Interviewer: The target is an Spx/MgsR family transcriptional regulator from Helicobacter: MKKCAKIYGIRNCGSVQKALKFLELANVRYDFIDFKLNPPSQADITRWCEIFGIESLLNSKGMTYKKLGLGKQNLNLEDKLKQIEQHPTLIKRPIIEIYETLDTKQPKEFLIGFDETKYKATFSDS

The starting antibody Fv, numbered sequentially along each chain, is: VH: QVQLQQSGAELVRPGTSVKMSCKAAGYSFDDYFMGWIKQRPGHGLEWIGDIEPFEGIINYNEKFKVKATLTADTSSVTAYMQLSSLTSEDSAIYYCTRYENSALAYWGQGTLVTVSA VL: DIVMTQSPSSLAMSVGQKVTLSCKSSQSLYDKNWNEDFLAWYQQKPGQSPKMLVYFASNRASGVPDRFIGSGSGTDFTLTISSVQAEDLADYFCQQDYGPSFTFGAGTKLELK

Here is the predicted structure of the unmutated complex.
């Protein structure tokens, strides 16, 4: 059974396009979850924060972070999570949740951003 | 290649509004803030504001906060700026620009607005 | 607003001469989060849109000739044209993006003698 994936992000984003192209060329079955149509819930954001850590999840080198002035504020974790919920473009993208089989209800592996070497290692058995 | 194509020149009367467009091509529109710059002959360059097209996050120069309204339509890949309550001080060339690395990497050709009684 | 002061206001040069343009900001443009100075340089030829030459104070934009050299940090920045060419006749602007509003210098007009 091949791995299946959920990929979250913004379809027109450059890093998301690279990830989608990789998954298609590797014949990985996936569902794309567009942040515009399906904004991440607080539960999603909390889950990803636990998996990746806030420093990896929050795109602190992004223009949204800069334009909102977040680097000049002493935000605690709760404040940062609230900002991410209000502004999904703060999320480093794509986020990929990977399932071992079609019957698997919980993802077993997680990726953030596009990294071809990591993607090759993760999907090499697909 | 990146292209920003702006709408044509506008001749308008004082007290009216004008809406101009900036159609983007050659890049992922949702990835970048679109900025707007005013230039009058002899007055240099003034930043009006910028918009993030995906969420609609908008930052305005305080001087233009009442004057300008920024919008974006991701389905048509177009950013818009509306100027209200026009006066002779609003006669200028207006540029759209794409932000990258905290700078204005790409510029449209400009839209000339002339406010004439 | 951060005030950007450019000098000189105008300059006449012969082809091949070295030109140094000054840009000073009223406060530091260094951002600790990005580890960069938020200073850019633009060239505007008559009748044309501005063109970015330099971003982050010293990074030359793609397609910009090697003779354009941005330098400086904090509050003091320079754009050097190592050997001026005829096509370099233009207005040159510096711009900051550290504060809440982008601001530009008044510009330096470069004329060929």
């Amino acid at each position: 059974m091949k791995k299946c994936a959920k990929i979250y992000g913004i379809r027109n984003c450059g890093s998301v396009q690279k990830a989608l192209k990789f998954l298609e060329l590797a014949n990985v079955r996936y569902d794309f979850i567009d942040f515009k149509l399906n904004p991440p819930s607080q539960a999603d954001i909390t889950r990803w924060c636990e998996i990746f850590g806030i420093e990896s999840l929050l795109n602190s080198k992004g223009m949204t972070y800069k334009k909102l002035g977040l680097g000049k504020q002493n935000l605690n974790l709760e404040d940062k999570l609230k900002q991410i919920e209000q502004h999904p473009t703060l999320i480093k993208r794509p986020i990929i949740e990977i399932y071992e089989t079609l019957d698997t209800k919980q993802p077993k592996e997680f990726l953030i951003g596009f990294d071809e070497t990591k993607y090759k290692a993760t999907f090499s058995d697909s | 290649q990146v292209q920003l194509q702006q709408s044509g020149a506008e001749l308008v009367r004082p007290g009216t509004s004008v809406k101009m467009s900036c159609k983007a091509a050659g890049y992922s529109f949702d990835d970048y803030f679109m900025g707007w710059i005013k230039q009058r002959p002899g007055h240099g360059l003034e930043w009006i504001g910028d918009i993030e097209p995906f969420e609609g996050i908008i930052n305005y120069n305080e001087k233009f906060k009442v004057k300008a309204t920024l919008t974006a339509d991701t389905s048509s890949v177009t950013a818009y700026m509306q100027l209200s309550s026009l006066t002779s001080e609003d006669s200028a060339i207006y540029y759209c620009t794409r932000y990258e690395n905290s700078a204005l990497a790409y510029w449209g050709q400009g839209t000339l607005v002339t406010v004439s009684a | 607003d951060i005030v950007m002061t450019q000098s000189p206001s105008s300059l006449a040069m012969s082809v091949g001469q070295k030109v140094t343009l000054s840009c000073k900001s009223s406060q530091s443009l260094y951002d600790k989060n990005w580890n960069e100075d938020f200073l850019a340089w633009y060239q505007q030829k008559p009748g044309q849109s501005p063109k970015m030459l330099v971003y982050f104070a010293s990074n030359r934009a793609s397609g910009v000739p090697d003779r354009f050299i941005g330098s400086g940090s904090g509050t003091d920045f320079t754009l050097t044209i190592s050997s001026v060419q005829a096509e370099d006749l233009a207005d040159y602007f510096c711009q900051q993006d550290y504060g809440p509003s982008f601001t530009f210098g008044a510009g330096t007009k470069l004329e060929l003698k």

How does it sit?

Designer: All structures and binding effects here are computed, not measured. Heavy-chain CDR-H1 lies along target N12 to G14, while CDR-H2 reaches target F35, K36, H87 and T89. Both chains meet a lysine-rich target helix, where heavy-chain D50 forms a salt bridge with K67, and light-chain D97 with K66 and K67.

Interviewer: What does light-chain F38Y do?

Designer: It is predicted to diminish binding. F38 rests against target K66, and with tyrosine the complex cannot be placed reliably. The added hydroxyl may not fit there.

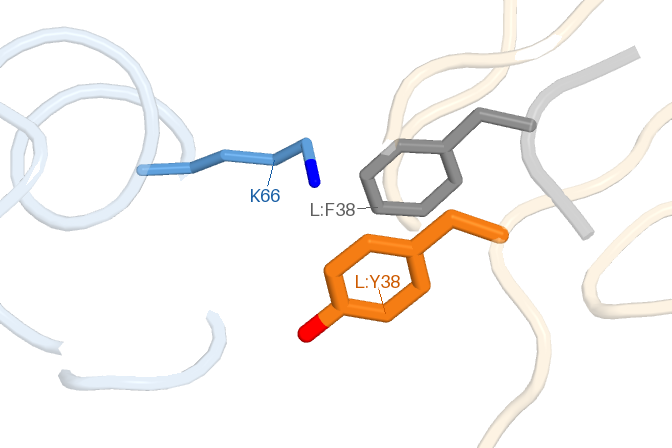
Light-chain F38Y beside target K66, with the old side chain gray, the new one orange and target residues blue. Dashes in these pictures mark polar contacts in a single prediction; the text follows the consensus of the predictions, so the two can differ.

Interviewer: And heavy-chain F54A + light-chain F38Y?

Designer: The pair is predicted to diminish binding sharply, again with no dependable pose. The drop exceeds that of F38Y alone, probably because alanine cannot replace the F54 ring among target I10, F35, K36 and T89.

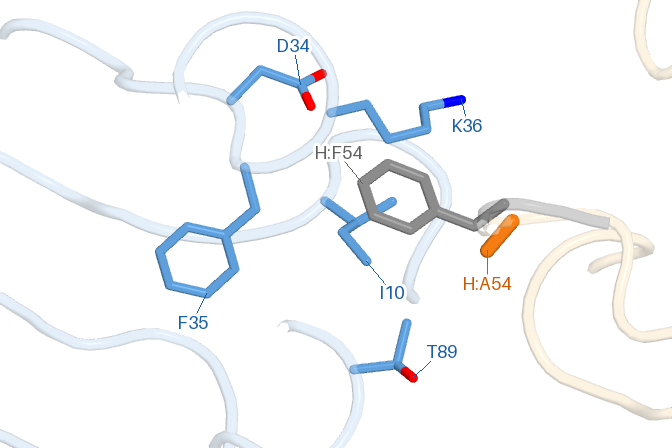
Heavy-chain F54A near target I10, F35, K36 and T89.

Interviewer: What about heavy-chain F33Y + D50Y + F54L + I57L?

Designer: This candidate is predicted to diminish binding greatly. It removes the charge pairing with target K67 and alters the side chains against target M63, F35 and H87. The pose is too uncertain to show which change matters.

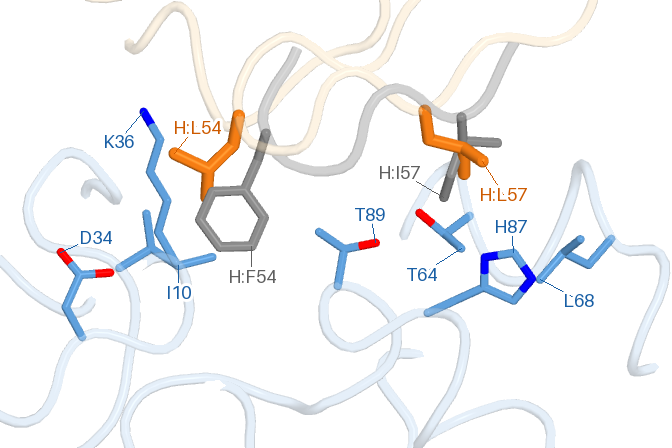
Heavy-chain F54L + I57L near target I10, K36, H87 and T89.

Interviewer: How does light-chain F102S fare?

Designer: It is predicted to boost binding greatly and becomes the current lead. The phenylalanine only grazes target K67, and serine makes no lasting contact. Elsewhere, heavy-chain N59 gains a hydrogen bond to the target K67 backbone, heavy-chain S102 bonds to target K66, and light-chain W34 meets target G62. Removing the ring may let neighboring loops settle against the helix.

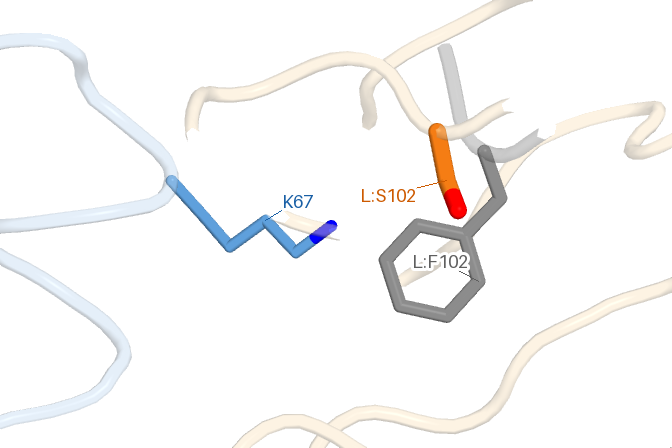
Light-chain F102S near target K67.

Interviewer: Building on that, heavy-chain D30Y + E55H + Y99Q + S102W?

Designer: Together they are predicted to diminish binding severely, leaving no trustworthy pose. In the current lead, D30 forms a salt bridge with target K36, E55 hydrogen-bonds to target H87 and T89, and Y99 and S102 bond to target K67 and K66. With all those groups replaced, the cause cannot be isolated.

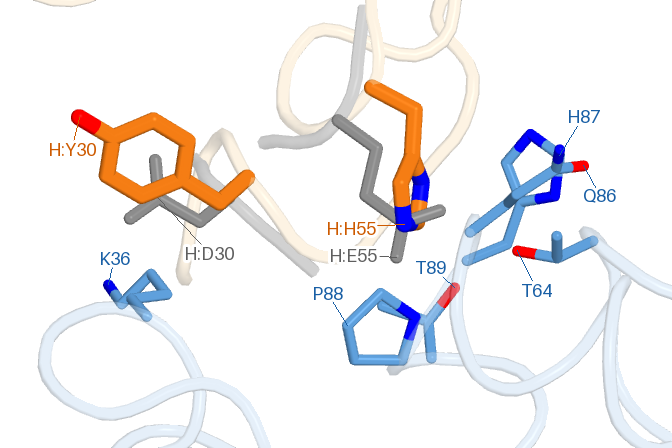
Heavy-chain E55H + D30Y near target K36, H87 and T89.

Interviewer: What happens with heavy-chain I57A?

Designer: The mutation is predicted to diminish binding. Isoleucine lies against target L68 and H87, whereas alanine holds neither, suggesting that this spot needs more nonpolar bulk than a methyl group.

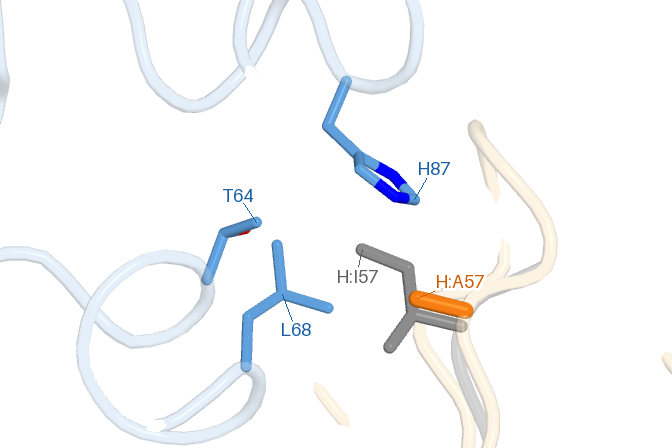
Heavy-chain I57A near target L68 and H87.

Interviewer: And heavy-chain S28F + F33W?

Designer: This pair is predicted to boost binding, so it joins light-chain F102S in the current lead. Serine reaches only target N12, while phenylalanine spreads over N12, C13, G14 and Q17. Tryptophan keeps the packing against target M63, T64 and K67 and adds a hydrogen bond to T64, which phenylalanine has no donor to make. Either or both could explain the gain.

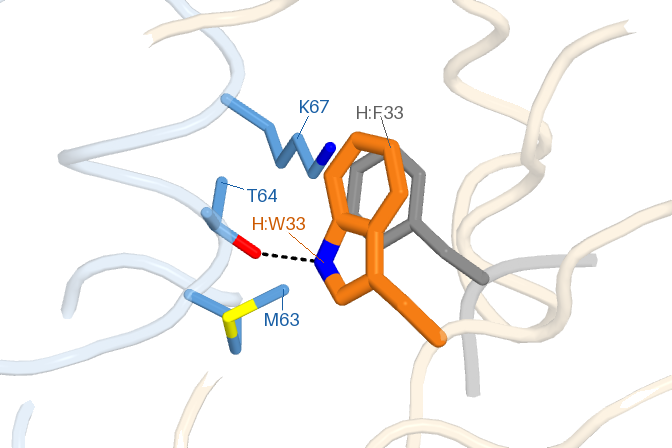
Heavy-chain F33W against target M63, T64 and K67.

Interviewer: What of heavy-chain D50N + N59S + S102Q + light-chain D97P?

Designer: That is predicted to diminish binding substantially. The salt bridges from D50 and D97 to the target K66/K67 pair disappear, as do the hydrogen bonds from N59 and S102. Glutamine meets target M63, proline bonds to K67 through its backbone, and light-chain D31 picks up K66, apparently without compensating. Losing acids beside these lysines is a plausible cause.

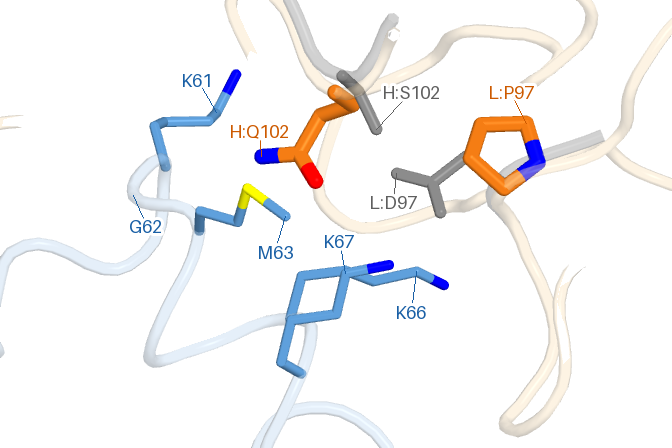
Heavy-chain S102Q + light-chain D97P near target M63, K66 and K67.

Interviewer: Then heavy-chain F28S + light-chain W34E + Y98I + P100T?

Designer: The combination is predicted to diminish binding. Serine trades the ring's broad coverage for a hydrogen bond to the target N12 backbone. Glutamate keeps target K61 but loses G62 and K66, isoleucine leaves target K72, and threonine loses target G69 and a backbone bond to K67. The cost may be shared.

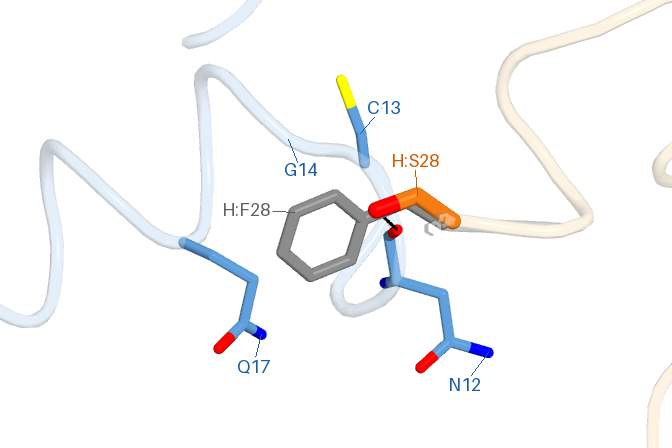
Heavy-chain F28S near target N12, C13, G14 and Q17.

Interviewer: What about light-chain Y98W alone?

Designer: It is predicted to leave binding essentially unchanged and is not kept. Both rings lie against target K72, and either seems to suit the lysine's long side chain.

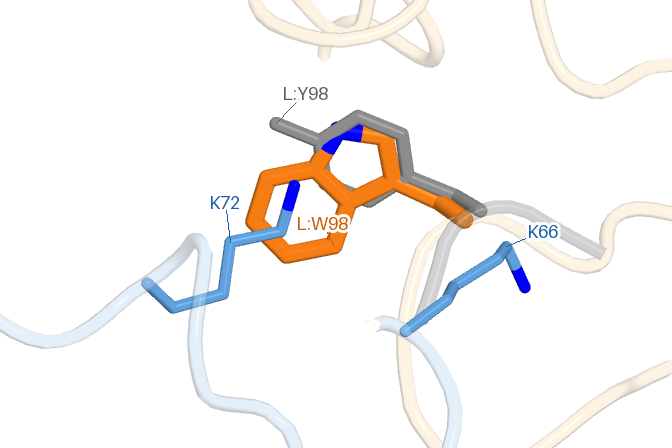
Light-chain Y98W near target K66 and K72.

Interviewer: And heavy-chain I57V?

Designer: Predicted binding stays about level, so the current lead stands. Isoleucine here contacts target H87, while valine just brushes H87 and L68. Given the alanine result, a branched nonpolar side chain may be enough.

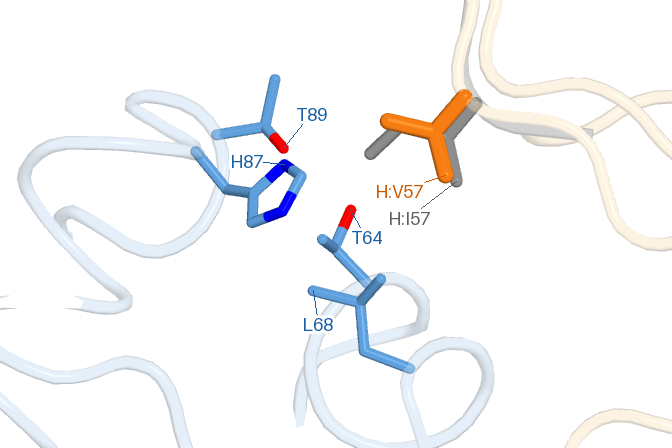
Heavy-chain I57V near target L68 and H87.

Interviewer: How about heavy-chain F28I + light-chain Y98N?

Designer: These are predicted to diminish binding. Isoleucine retains target N12 but loses C13, G14 and Q17, and asparagine scarcely reaches target K72. Heavy-chain F54 also loses target F35 and its backbone bond to K36. Either lost ring could be responsible.

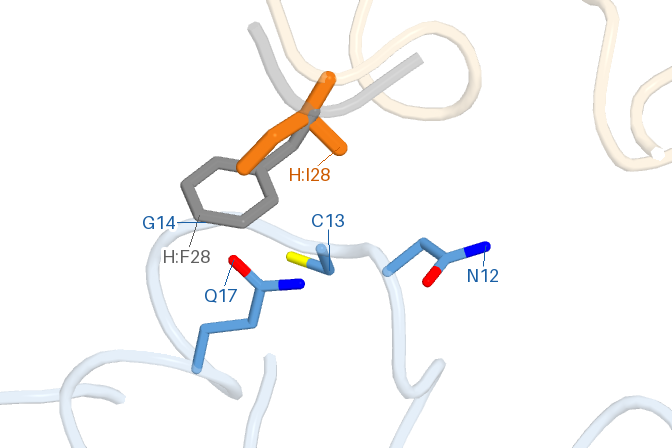
Heavy-chain F28I near target N12, C13, G14 and Q17.

Interviewer: What does heavy-chain A105K + light-chain Y98W give?

Designer: Binding is predicted to hold steady, and neither mutation is kept. Position 105 stays clear of the target, and tryptophan again rests on target K72. A new backbone hydrogen bond from light-chain G99 to target K66 brings no evident benefit.

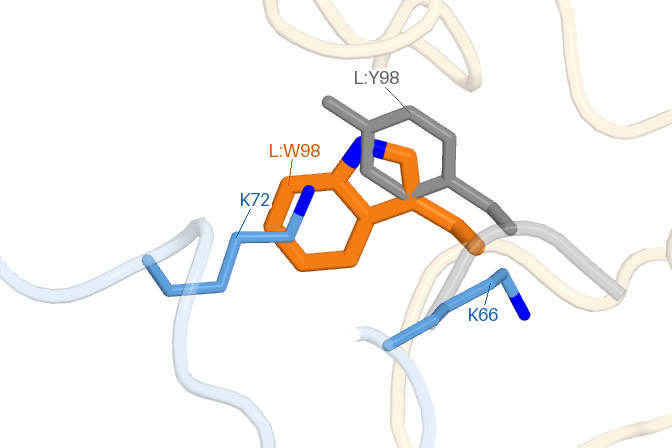
Light-chain Y98W beside target K66 and K72.

Interviewer: And heavy-chain F28M + E52Q + F54V + E55M?

Designer: This set is predicted to diminish binding. M28 reaches only target N12, and V54 keeps target I10 and K36 but loses F35 and T89. M55 exchanges hydrogen bonds to target H87 and T89 for contact with P88, while position 52 remains marginal. Reduced aromatic coverage is one plausible explanation.

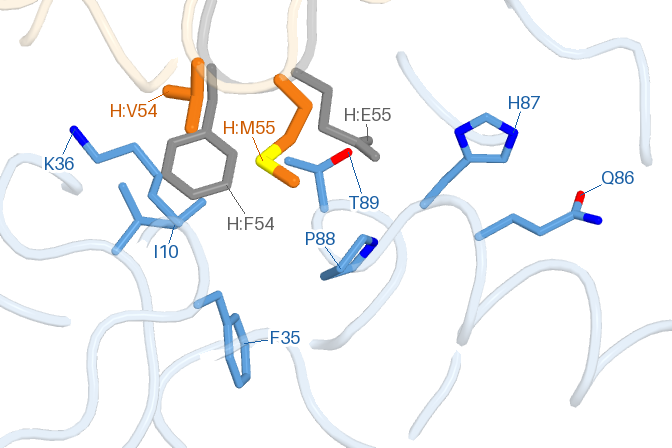
Heavy-chain F54V + E55M near target I10, F35, K36, P88 and T89.

Interviewer: What about heavy-chain E55S + I58T + N101K + light-chain Y98W?

Designer: They are predicted to boost binding, and all enter the current lead. Serine gives up the bonds to target H87 and T89, positions 58 and 101 make no steady contact, and tryptophan stays on target K72. Meanwhile, heavy-chain E52 gains packing and a hydrogen bond with target T64, and heavy-chain D30 makes a backbone bond with target N12. The benefit may be indirect, since the mutated residues' own contacts do not explain it.

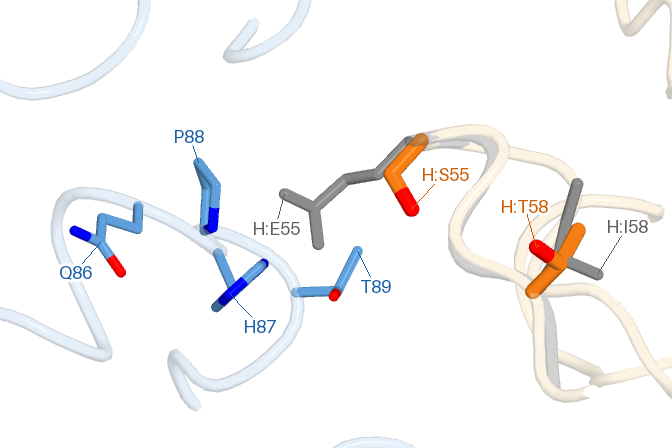
Heavy-chain E55S + I58T near target H87, P88 and T89.

Interviewer: And heavy-chain F28S + W33F on that background?

Designer: Restoring those starting residues is predicted to diminish binding sharply. Serine retreats to the target N12 backbone, and phenylalanine keeps its packing but loses the hydrogen bond to target T64. This supports the value of F28 and W33 as a pair without separating their contributions.

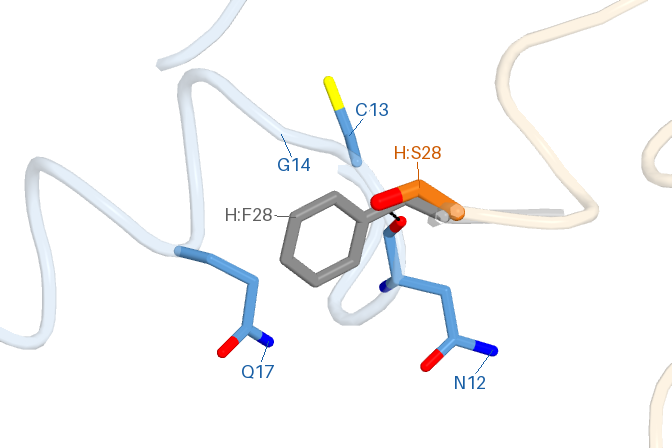
Heavy-chain F28S beside target N12, C13, G14 and Q17.

Interviewer: Which design comes out best overall?

Designer: The one carrying heavy-chain S28F + F33W + E55S + I58T + N101K and light-chain Y98W + F102S: VH: QVQLQQSGAELVRPGTSVKMSCKAAGYFFDDYWMGWIKQRPGHGLEWIGDIEPFSGITNYNEKFKVKATLTADTSSVTAYMQLSSLTSEDSAIYYCTRYEKSALAYWGQGTLVTVSA VL: DIVMTQSPSSLAMSVGQKVTLSCKSSQSLYDKNWNEDFLAWYQQKPGQSPKMLVYFASNRASGVPDRFIGSGSGTDFTLTISSVQAEDLADYFCQQDWGPSSTFGAGTKLELK

It is predicted to bind far better than the start, with a confidently modelled interface.

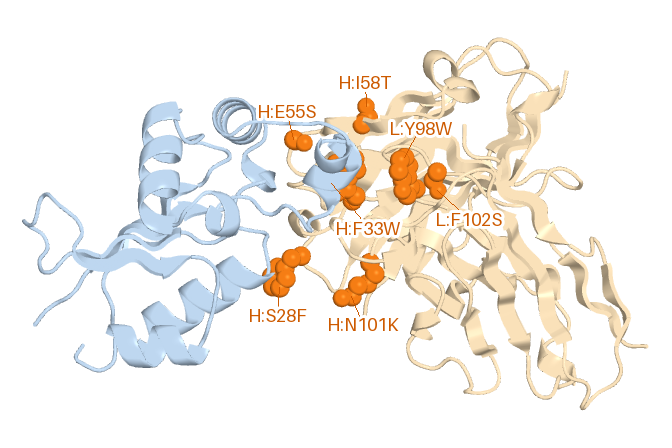
The final complex, with the target pale blue, the binder pale orange and side chains differing from the start as orange spheres.

Interviewer: So what does this target want from a binder?

Designer: Around target K66 and K67, the predictions favor acids at heavy-chain 50 and light-chain 97, supported by hydrogen bonds from heavy-chain N59, Y99 and S102. They favor aromatic rings on the heavy chain: F28 over target N12 to Q17, W33 at target M63 and T64, and F54 between target I10, F35, K36 and T89. Much of that evidence comes from combined mutations.

Single mutations point to a small serine at light-chain 102, phenylalanine at light-chain 38, isoleucine or valine at heavy-chain 57, and tyrosine or tryptophan at light-chain 98, against target K72. The acid at heavy-chain 55 appears dispensable. The predictions argue against neutralizing the acids facing K66 and K67, replacing the heavy-chain rings with smaller side chains, trimming heavy-chain 57 to alanine, adding a hydroxyl at light-chain 38, or keeping the bulky phenylalanine at light-chain 102.